A tyrosine, with its flat ring and hydrogen-bonding hydroxyl, stood out among the histidines and aliphatic side chains on one largely helical surface of the target, a site-specific integrase from Streptococcus (possibly a single domain of it). The binder was a 76-residue minibinder. No design described here was made or assayed, and all structures and outcomes were computed.

Target sequence: MTSQKIEYQSYFILYLISVTGVRFGECLGFTLDDIDEQAKIISVNKTWDYQTNNGFKPTKTKSSIRKIPLDQYTLLLLDRYKRDYWKENDENRIFSKISNNGVNKTLRKIVGRNVHAHSLRHTYASYLISKEVDLISISKVLGHENLTITLEVYAHQLEQQKEKNHNRIRKIF

Starting binder: MSIEEVVRRVASYESLDSMPKEEWIELLREAVEILDREDPEDVFRRFFDASSEYEENMDILEILGILLYAIYKARR

Computed backbone of the complex, before any changes:
Amino acid sequence: MTSQKIEYQSYFILYLISVTGVRFGECLGFTLDDIDEQAKIISVNKTWDYQTNNGFKPTKTKSSIRKIPLDQYTLLLLDRYKRDYWKENDENRIFSKISNNGVNKTLRKIVGRNVHAHSLRHTYASYLISKEVDLISISKVLGHENLTITLEVYAHQLEQQKEKNHNRIRKIF
Amino acid sequence: MSIEEVVRRVASYESLDSMPKEEWIELLREAVEILDREDPEDVFRRFFDASSEYEENMDILEILGILLYAIYKARR
């Protein structure tokens, strides 16, 4: 039993969070049945109580139940992980016996500064914004609820910026 | 107001539904003004550092961060 197997699980958890935007407890709650290779999706429908390490919990809200598209490369990596590293367990979980602190320690080692795994979700969202994915789709993939207020606040801020720019133009004299 | 103060005030609410719409708009305006007067990379770094202390409120803080980044990108 080697510490290299534990470290590799942490690296793959970080990779999966970075390409799916899932929460840490959601990632630890994935089972093999959550992957649909034909549809190229992974289903989020539960979390693992990693604080007690004592079972699954339902997601907090209905908006947290979601399907996330996976690219072919990620599907290949998941298949290889299953063949080479996965150990059968009672919960059928993809990742077992790993902690949030262990994953964050690995992230700090890779990056070389104090960061947390939750910042990977924002990095995922920021990348999608840079690729012009709409905010509604991004929030749904991340499992946020109540998008109406989000859209209203966003539209309001953009209107204030337009008026600010108009005033600057008016002041050119 | 500092970006850390904005994070703390947003994190004082249990959910987005519990925050008055006017306060949400005000806090977003404050955060955008901070981005206007300070280095954006430093502001986002401090935002995430401060946010890490409020795991129960992470969804609200994530929405704030996404809106800030979308506004920042739209202005460039």

Each candidate was built from the best design so far, the incumbent, and compared with it. The starting binder, which could not be placed on the target with confidence, was the first incumbent.

## Candidate 1: helices 3 and 4 and a loop

With Phe48Leu, Glu55Arg, Ala70Phe and Ile71Ala introduced, the binder's predicted affinity fell. The changes shrank a side chain in helix 3, reversed a loop charge and shifted bulk between neighbors in helix 4. Neither design had a reliable pose, so contacts could not explain the decline.

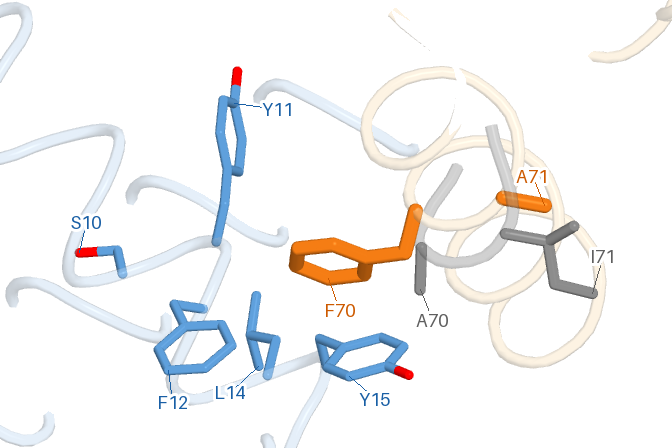
Ala70Phe and Ile71Ala near target Tyr11, Phe12 and Tyr15, with the old binder laid onto the new pose, old side chains gray, new ones orange and target residues blue. These views use one predicted model apiece and draw its polar contacts as dashes; a bond that most other predictions lack is treated as absent in the text.

## Candidate 2: positions 24 and 62

For Trp24Asp with Glu62Pro, the modelled interface was likely worse than the incumbent's. The binder's placement remained uncertain. Aspartate removed a large aromatic surface from helix 2, and proline, lacking a backbone amide hydrogen, may have disrupted helix 4.

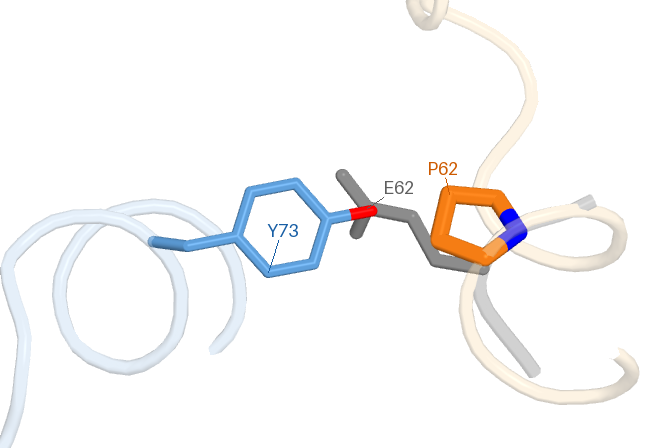
Glu62Pro near target Tyr73, with the old binder laid onto the new pose.

## Candidate 3: a loop and helix 4

Together, Leu16Val, Glu62Asp, Ile63Leu and Ile71Glu had an unfavorable predicted effect on binding. The first three kept their chemical class but altered reach or branching, while the fourth put a charge in place of a hydrophobic group. Without a dependable pose, the cause stayed unknown.

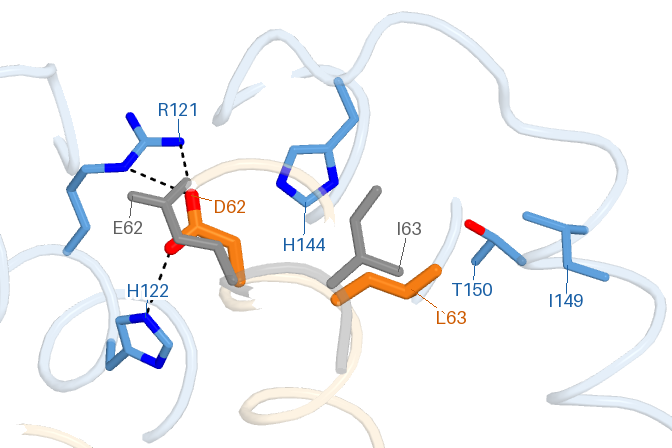
Glu62Asp and Ile63Leu with target Arg121, His122, His144, Ile149 and Thr150.

## Candidate 4: positions 16, 49, 71 and 73

Bearing Leu16Asn, Asp49Leu, Ile71Lys and Lys73Gly, the binder was predicted to bind about as strongly as before. This time contacts could be assigned. Its loop residue Asn16 hydrogen-bonded to the target backbone at Glu145 and Asn146 and rested against Asn146 and Ile149. Lys71 grazed target Gln157, while Leu49 and Gly73 made no lasting contact. A plausible set of contacts was not enough to displace the starting binder.

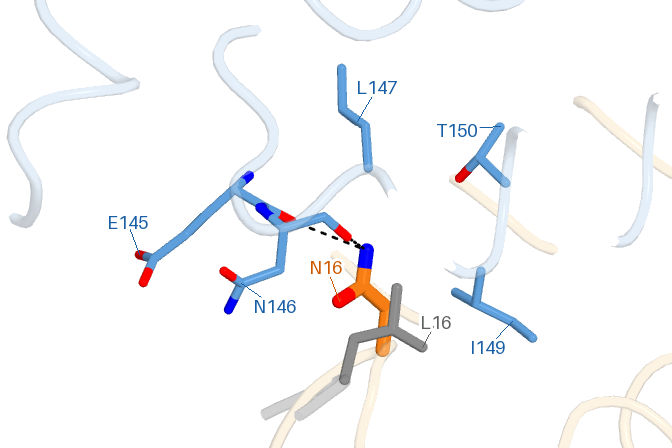
Leu16Asn with target Glu145, Asn146 and Ile149.

## Candidate 5: two positions in helix 4

Asp59Glu with Tyr69His: a worse binder, by prediction. One change lengthened an acidic side chain and the other substituted a smaller, more polar ring. The pose was too uncertain to implicate either.

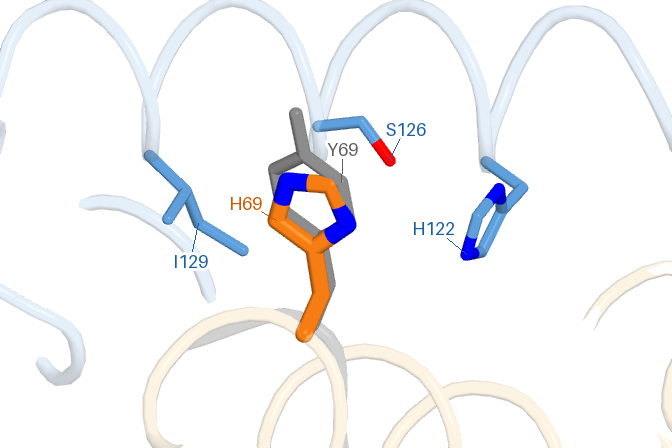
Tyr69His with target His122, Ser126 and Ile129.

## Candidate 6: positions 48 and 70

According to the structural model, Phe48Tyr with Ala70His increased binding, and the binder now took up a definite position. In helix 3, Tyr48 packed against target His122 and hydrogen-bonded to it. In helix 4, His70 lay against target Ile129, Leu135 and Tyr154, with a hydrogen bond to that tyrosine.

Both new side chains combined a ring with a polar group, which plausibly suited a surface mixing hydrophobic and hydrogen-bonding residues. Their separate contributions were unknown, and both passed into the new incumbent.

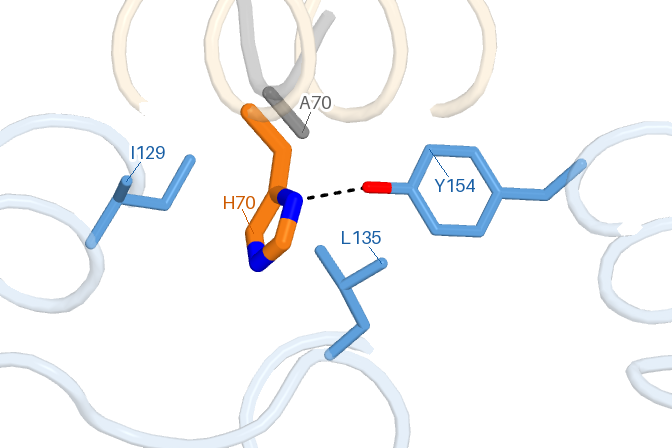
Ala70His with target Ile129, Leu135 and Tyr154.

## Candidate 7: positions 24 and 74

With Trp24Phe and Ala74Gln in place, predicted affinity rose. In helix 2, Trp24 had packed on target Val153, whereas the smaller Phe24 met Ile149, and binder Leu67 gained contact with Val153. Gln74 brushed target Gln157, where alanine had made no steady contact.

Meanwhile, binder Ile25 lost target Val153 and His156, and binder Leu28 lost Gln157. This exchange of contacts did not clearly explain the gain. Both changes were carried forward.

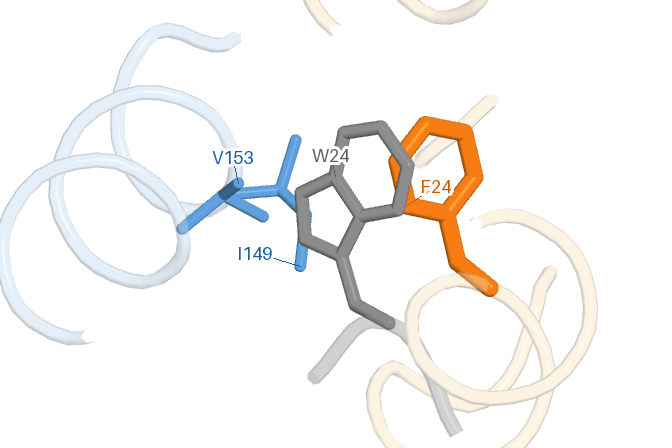
Trp24Phe with target Ile149 and Val153.

## Candidate 8: positions 67 and 69

For Leu67Glu with Tyr69Val, the computed interface was likely on a par with the incumbent's. Both positions lay in helix 4. Glu67 still packed on target Val153, presumably through the nonpolar stem of its side chain, and Val69 retained the tyrosine's contacts with target Ser126 and Ile129. Binder Phe24 gained Val153 and His70 regained Ile129, while Lys21 lost Ile149. Neither change was adopted.

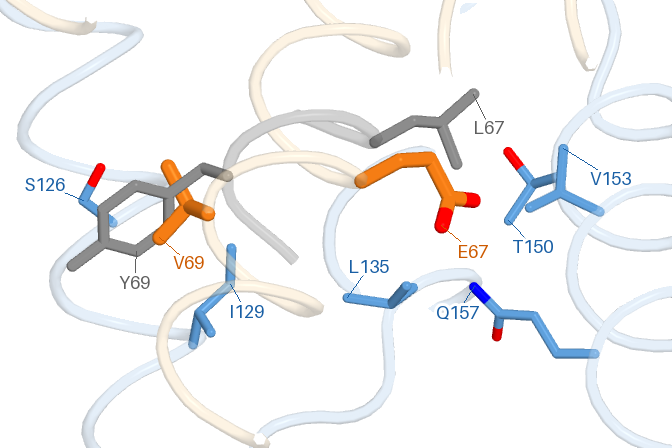
Leu67Glu and Tyr69Val with target Ser126, Ile129 and Val153.

## Candidate 9: positions 59 and 73

The predicted effect of Asp59Asn with Lys73Gln on binding was unfavorable. Binder Asp59, in helix 4, had formed a salt bridge with target Arg23. Asn59 kept the packing on target His144 but offered the arginine only a neutral hydrogen bond. Position 73 just skimmed target Ile129 in both designs, so the lost charge pairing was the likelier cause, although it was not tested alone.

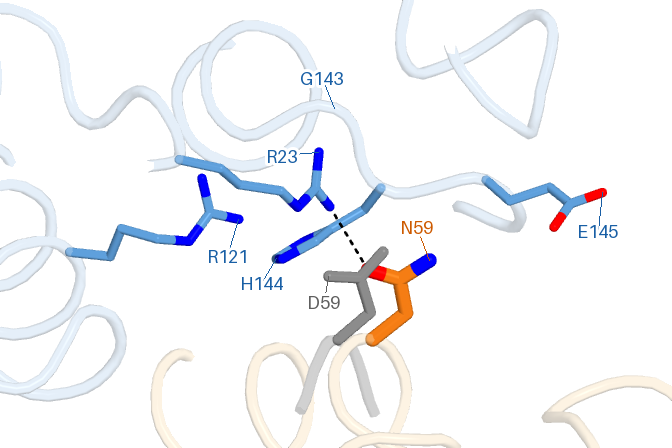
Asp59Asn with target Arg23, Arg121 and His144.

## Candidate 10: three helices

Carrying Lys21Ser, Val43Pro, Tyr69Ser and His70Phe, the binder was predicted to bind far less strongly, and its pose became unreliable. In the incumbent, Lys21 had packed on target Ile149 and formed a salt bridge with Glu152, Tyr69 had covered Ser126 and Ile129, and His70 had touched Leu135.

The serines gave up charge or packing surface, and phenylalanine lacked histidine's polar nitrogens. Val43 had no stable target contact, but proline there could have distorted helix 3. Any of these might have contributed.

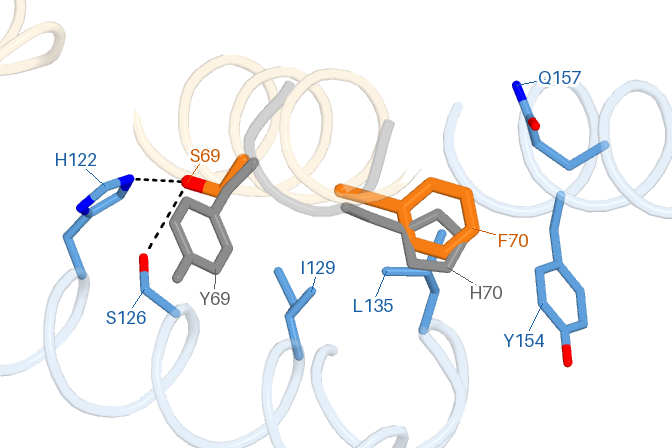
His70Phe and Tyr69Ser with target Ser126, Ile129, Leu135 and Tyr154.

## Candidate 11: positions 42 and 69

Asp42Glu with Tyr69Val: essentially no change in predicted binding. Position 42, in helix 3, made no consistent target contact with either acid, and Val69 again packed on target Ser126 and Ile129. Binder Phe24 and Ile25 picked up target Val153 and His156, respectively, but binder Arg75 came near the like-charged target Lys164. The incumbent stayed.

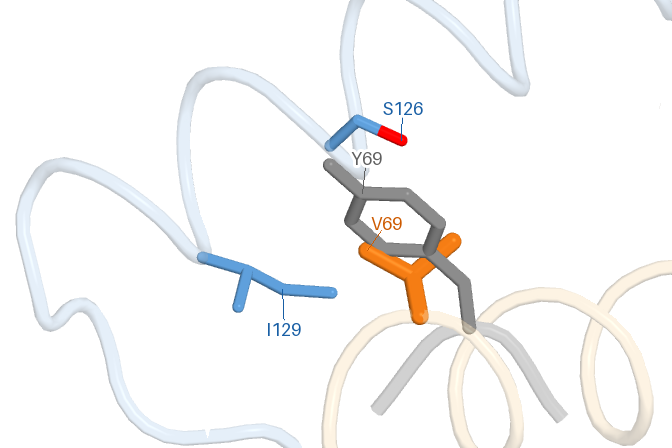
Tyr69Val with target Ser126 and Ile129.

## Candidate 12: positions 52 and 62

In the structural model, Ser52Ile with Glu62Lys decreased binding sharply and left no trustworthy pose. Binder Glu62, in helix 4, had formed a salt bridge with target Arg121, hydrogen-bonded to His118 and His144, and packed on His118 and His122. Lysine would bring a positive charge to that arginine and could not accept those hydrogen bonds.

The charge reversal was therefore the leading suspect. However, Ser52 in helix 3 had touched target Val115, and the bulkier isoleucine might also have interfered.

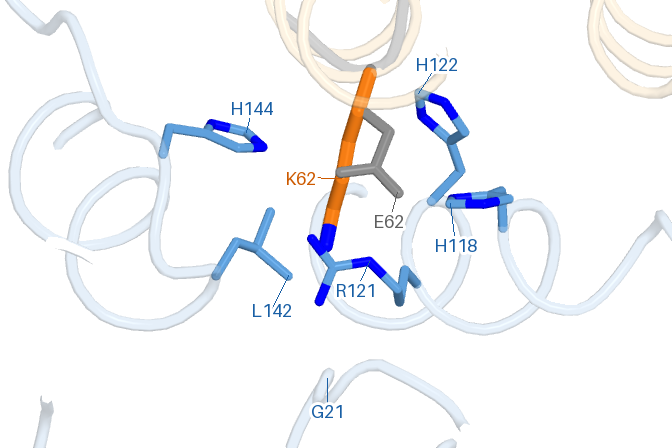
Glu62Lys with target His118, Arg121, His122 and His144, with the variant laid onto the earlier design's pose.

## Candidate 13: positions 21 and 69

With Lys21Arg and Tyr69Val introduced, predicted affinity held roughly steady. Arg21, in helix 2, reproduced the lysine's salt bridge with target Glu152 and its packing on Ile149 and Glu152, suggesting that either long, positive side chain could serve. Val69 kept target Ile129 but not Ser126. The incumbent was retained.

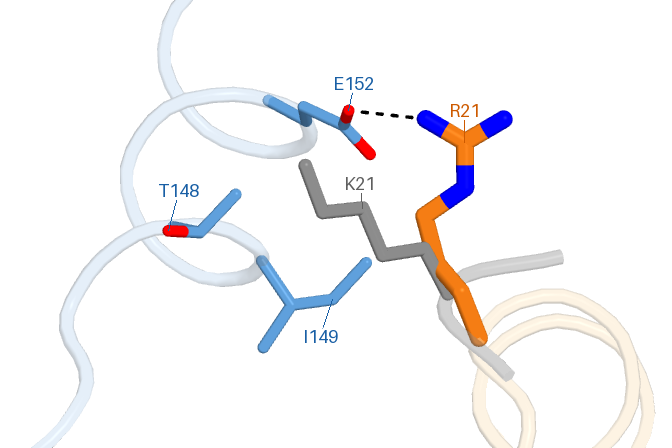
Lys21Arg with target Thr148, Ile149 and Glu152.

## Candidate 14: positions 56 and 69

For Glu56Leu with Tyr69Val, the modelled interface was likely about equal to the incumbent's. Loop position 56 had no lasting target contact before or after, and Val69 packed on target Ser126 and Ile129. The pose shifted, and binder Phe24 lost target Ile149. The candidate was set aside, though this repeated tolerance of valine suggested that position 69 did not need a ring.

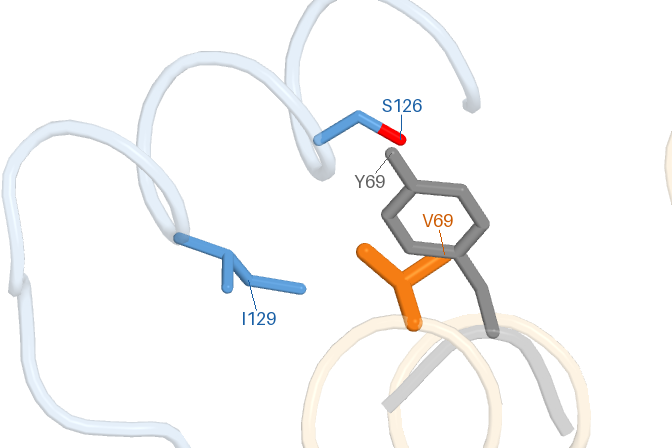
Tyr69Val with target Ser126 and Ile129.

## Candidate 15: positions 24 and 52

Phe24Trp with Ser52Ala had a roughly neutral predicted effect on binding. The restored tryptophan moved the contact at position 24 from target Ile149 back to Val153, and Ala52 touched His116 where serine had touched Val115.

Binder Ile25 and Leu28 recovered target Val153 and Gln157, respectively. Leu67 traded Val153 for Tyr154, and Leu16 lost Ile149. Either aromatic residue thus seemed workable at position 24, and the incumbent kept its phenylalanine.

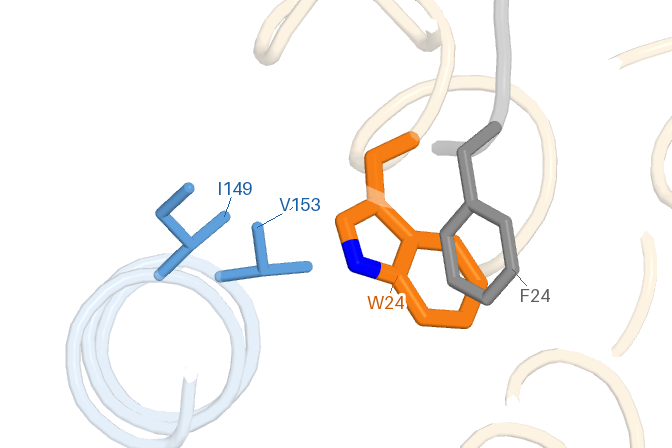
Phe24Trp with target Ile149 and Val153.

## Candidate 16: positions 17, 24, 29 and 67

Bearing Asp17Asn, Phe24Trp, Arg29Glu and Leu67Glu, the binder was predicted to bind far more strongly, in a shifted pose. Its loop residue Asp17 had hydrogen-bonded to target Asn146 but sat close to the negative Glu145. Neutral Asn17 packed on Ile149 instead, plausibly relieving repulsion.

Trp24 again replaced the Ile149 contact with Val153, and Glu67 reached target Tyr154 and Gln157 as well as Val153. Position 29, in helix 2, still had no steady contact. Binder Leu16 exchanged target Asn146 for Thr150 and Val153, Ile25 gained His156, and Lys21 lost Ile149 and Glu152.

Phe24Trp and Leu67Glu had each appeared in a tied candidate, so the gain may have come from Asp17Asn, from Arg29Glu or from the combination. All four were kept.

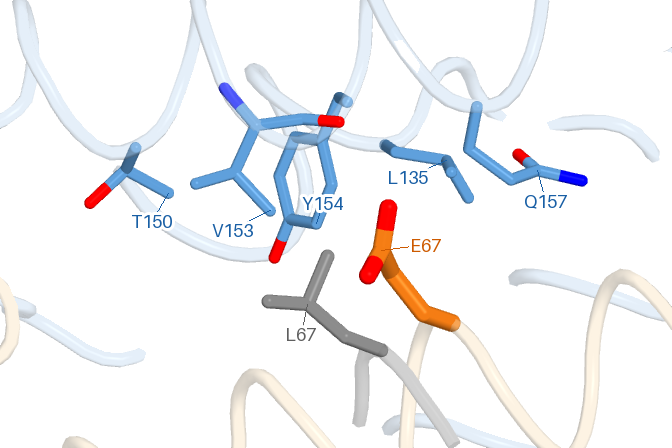
Leu67Glu with target Val153, Tyr154 and Gln157.

## What the predictions favored

Candidate 16 was the best overall, with a confidently modelled interface and far better predicted binding than the start. It carried Asp17Asn, Arg29Glu, Phe48Tyr, Leu67Glu, Ala70His and Ala74Gln, with the original Trp24 restored.

Final binder: MSIEEVVRRVASYESLNSMPKEEWIELLEEAVEILDREDPEDVFRRFYDASSEYEENMDILEILGIELYHIYKQRR

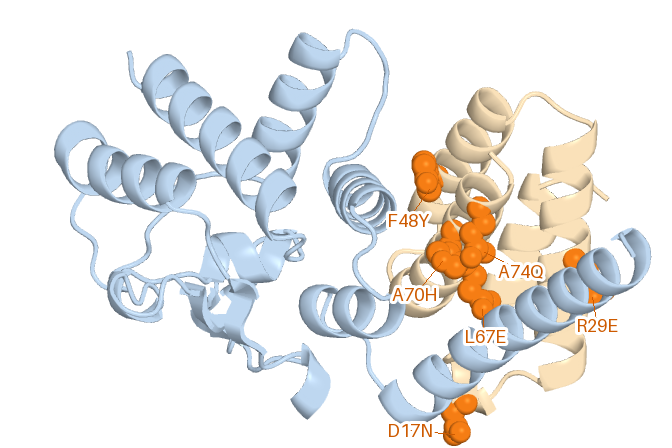
The whole final complex, with the target pale blue, the binder pale orange and side chains that differ from the start as orange spheres.

The predictions favored an interface carried mainly by binder helix 4, with acids at one end: Asp59 paired with target Arg23, and Glu62 with Arg121 and His144. Beyond them came hydrophobic packing, with Ile63 on target His144, Thr150 and Tyr154, and Ile66 on Ala125, Ile129, Leu135 and Tyr154. Glu67 lay along Val153, Tyr154 and Gln157, and either tyrosine or valine at position 69 could cover Ile129.

Rings with polar groups were favored as a pair, Tyr48 against target His122 and His70 against Ile129 and Leu135. The target's Ile149, Thr150 and Val153 suited a nonpolar Leu16, a neutral residue at 17 and an aromatic one at 24.

Although the changes were tried only in groups, the predictions argued against neutralizing Asp59, reversing the charge of Glu62, placing an acid near target Glu145 or putting proline inside the binder's helices.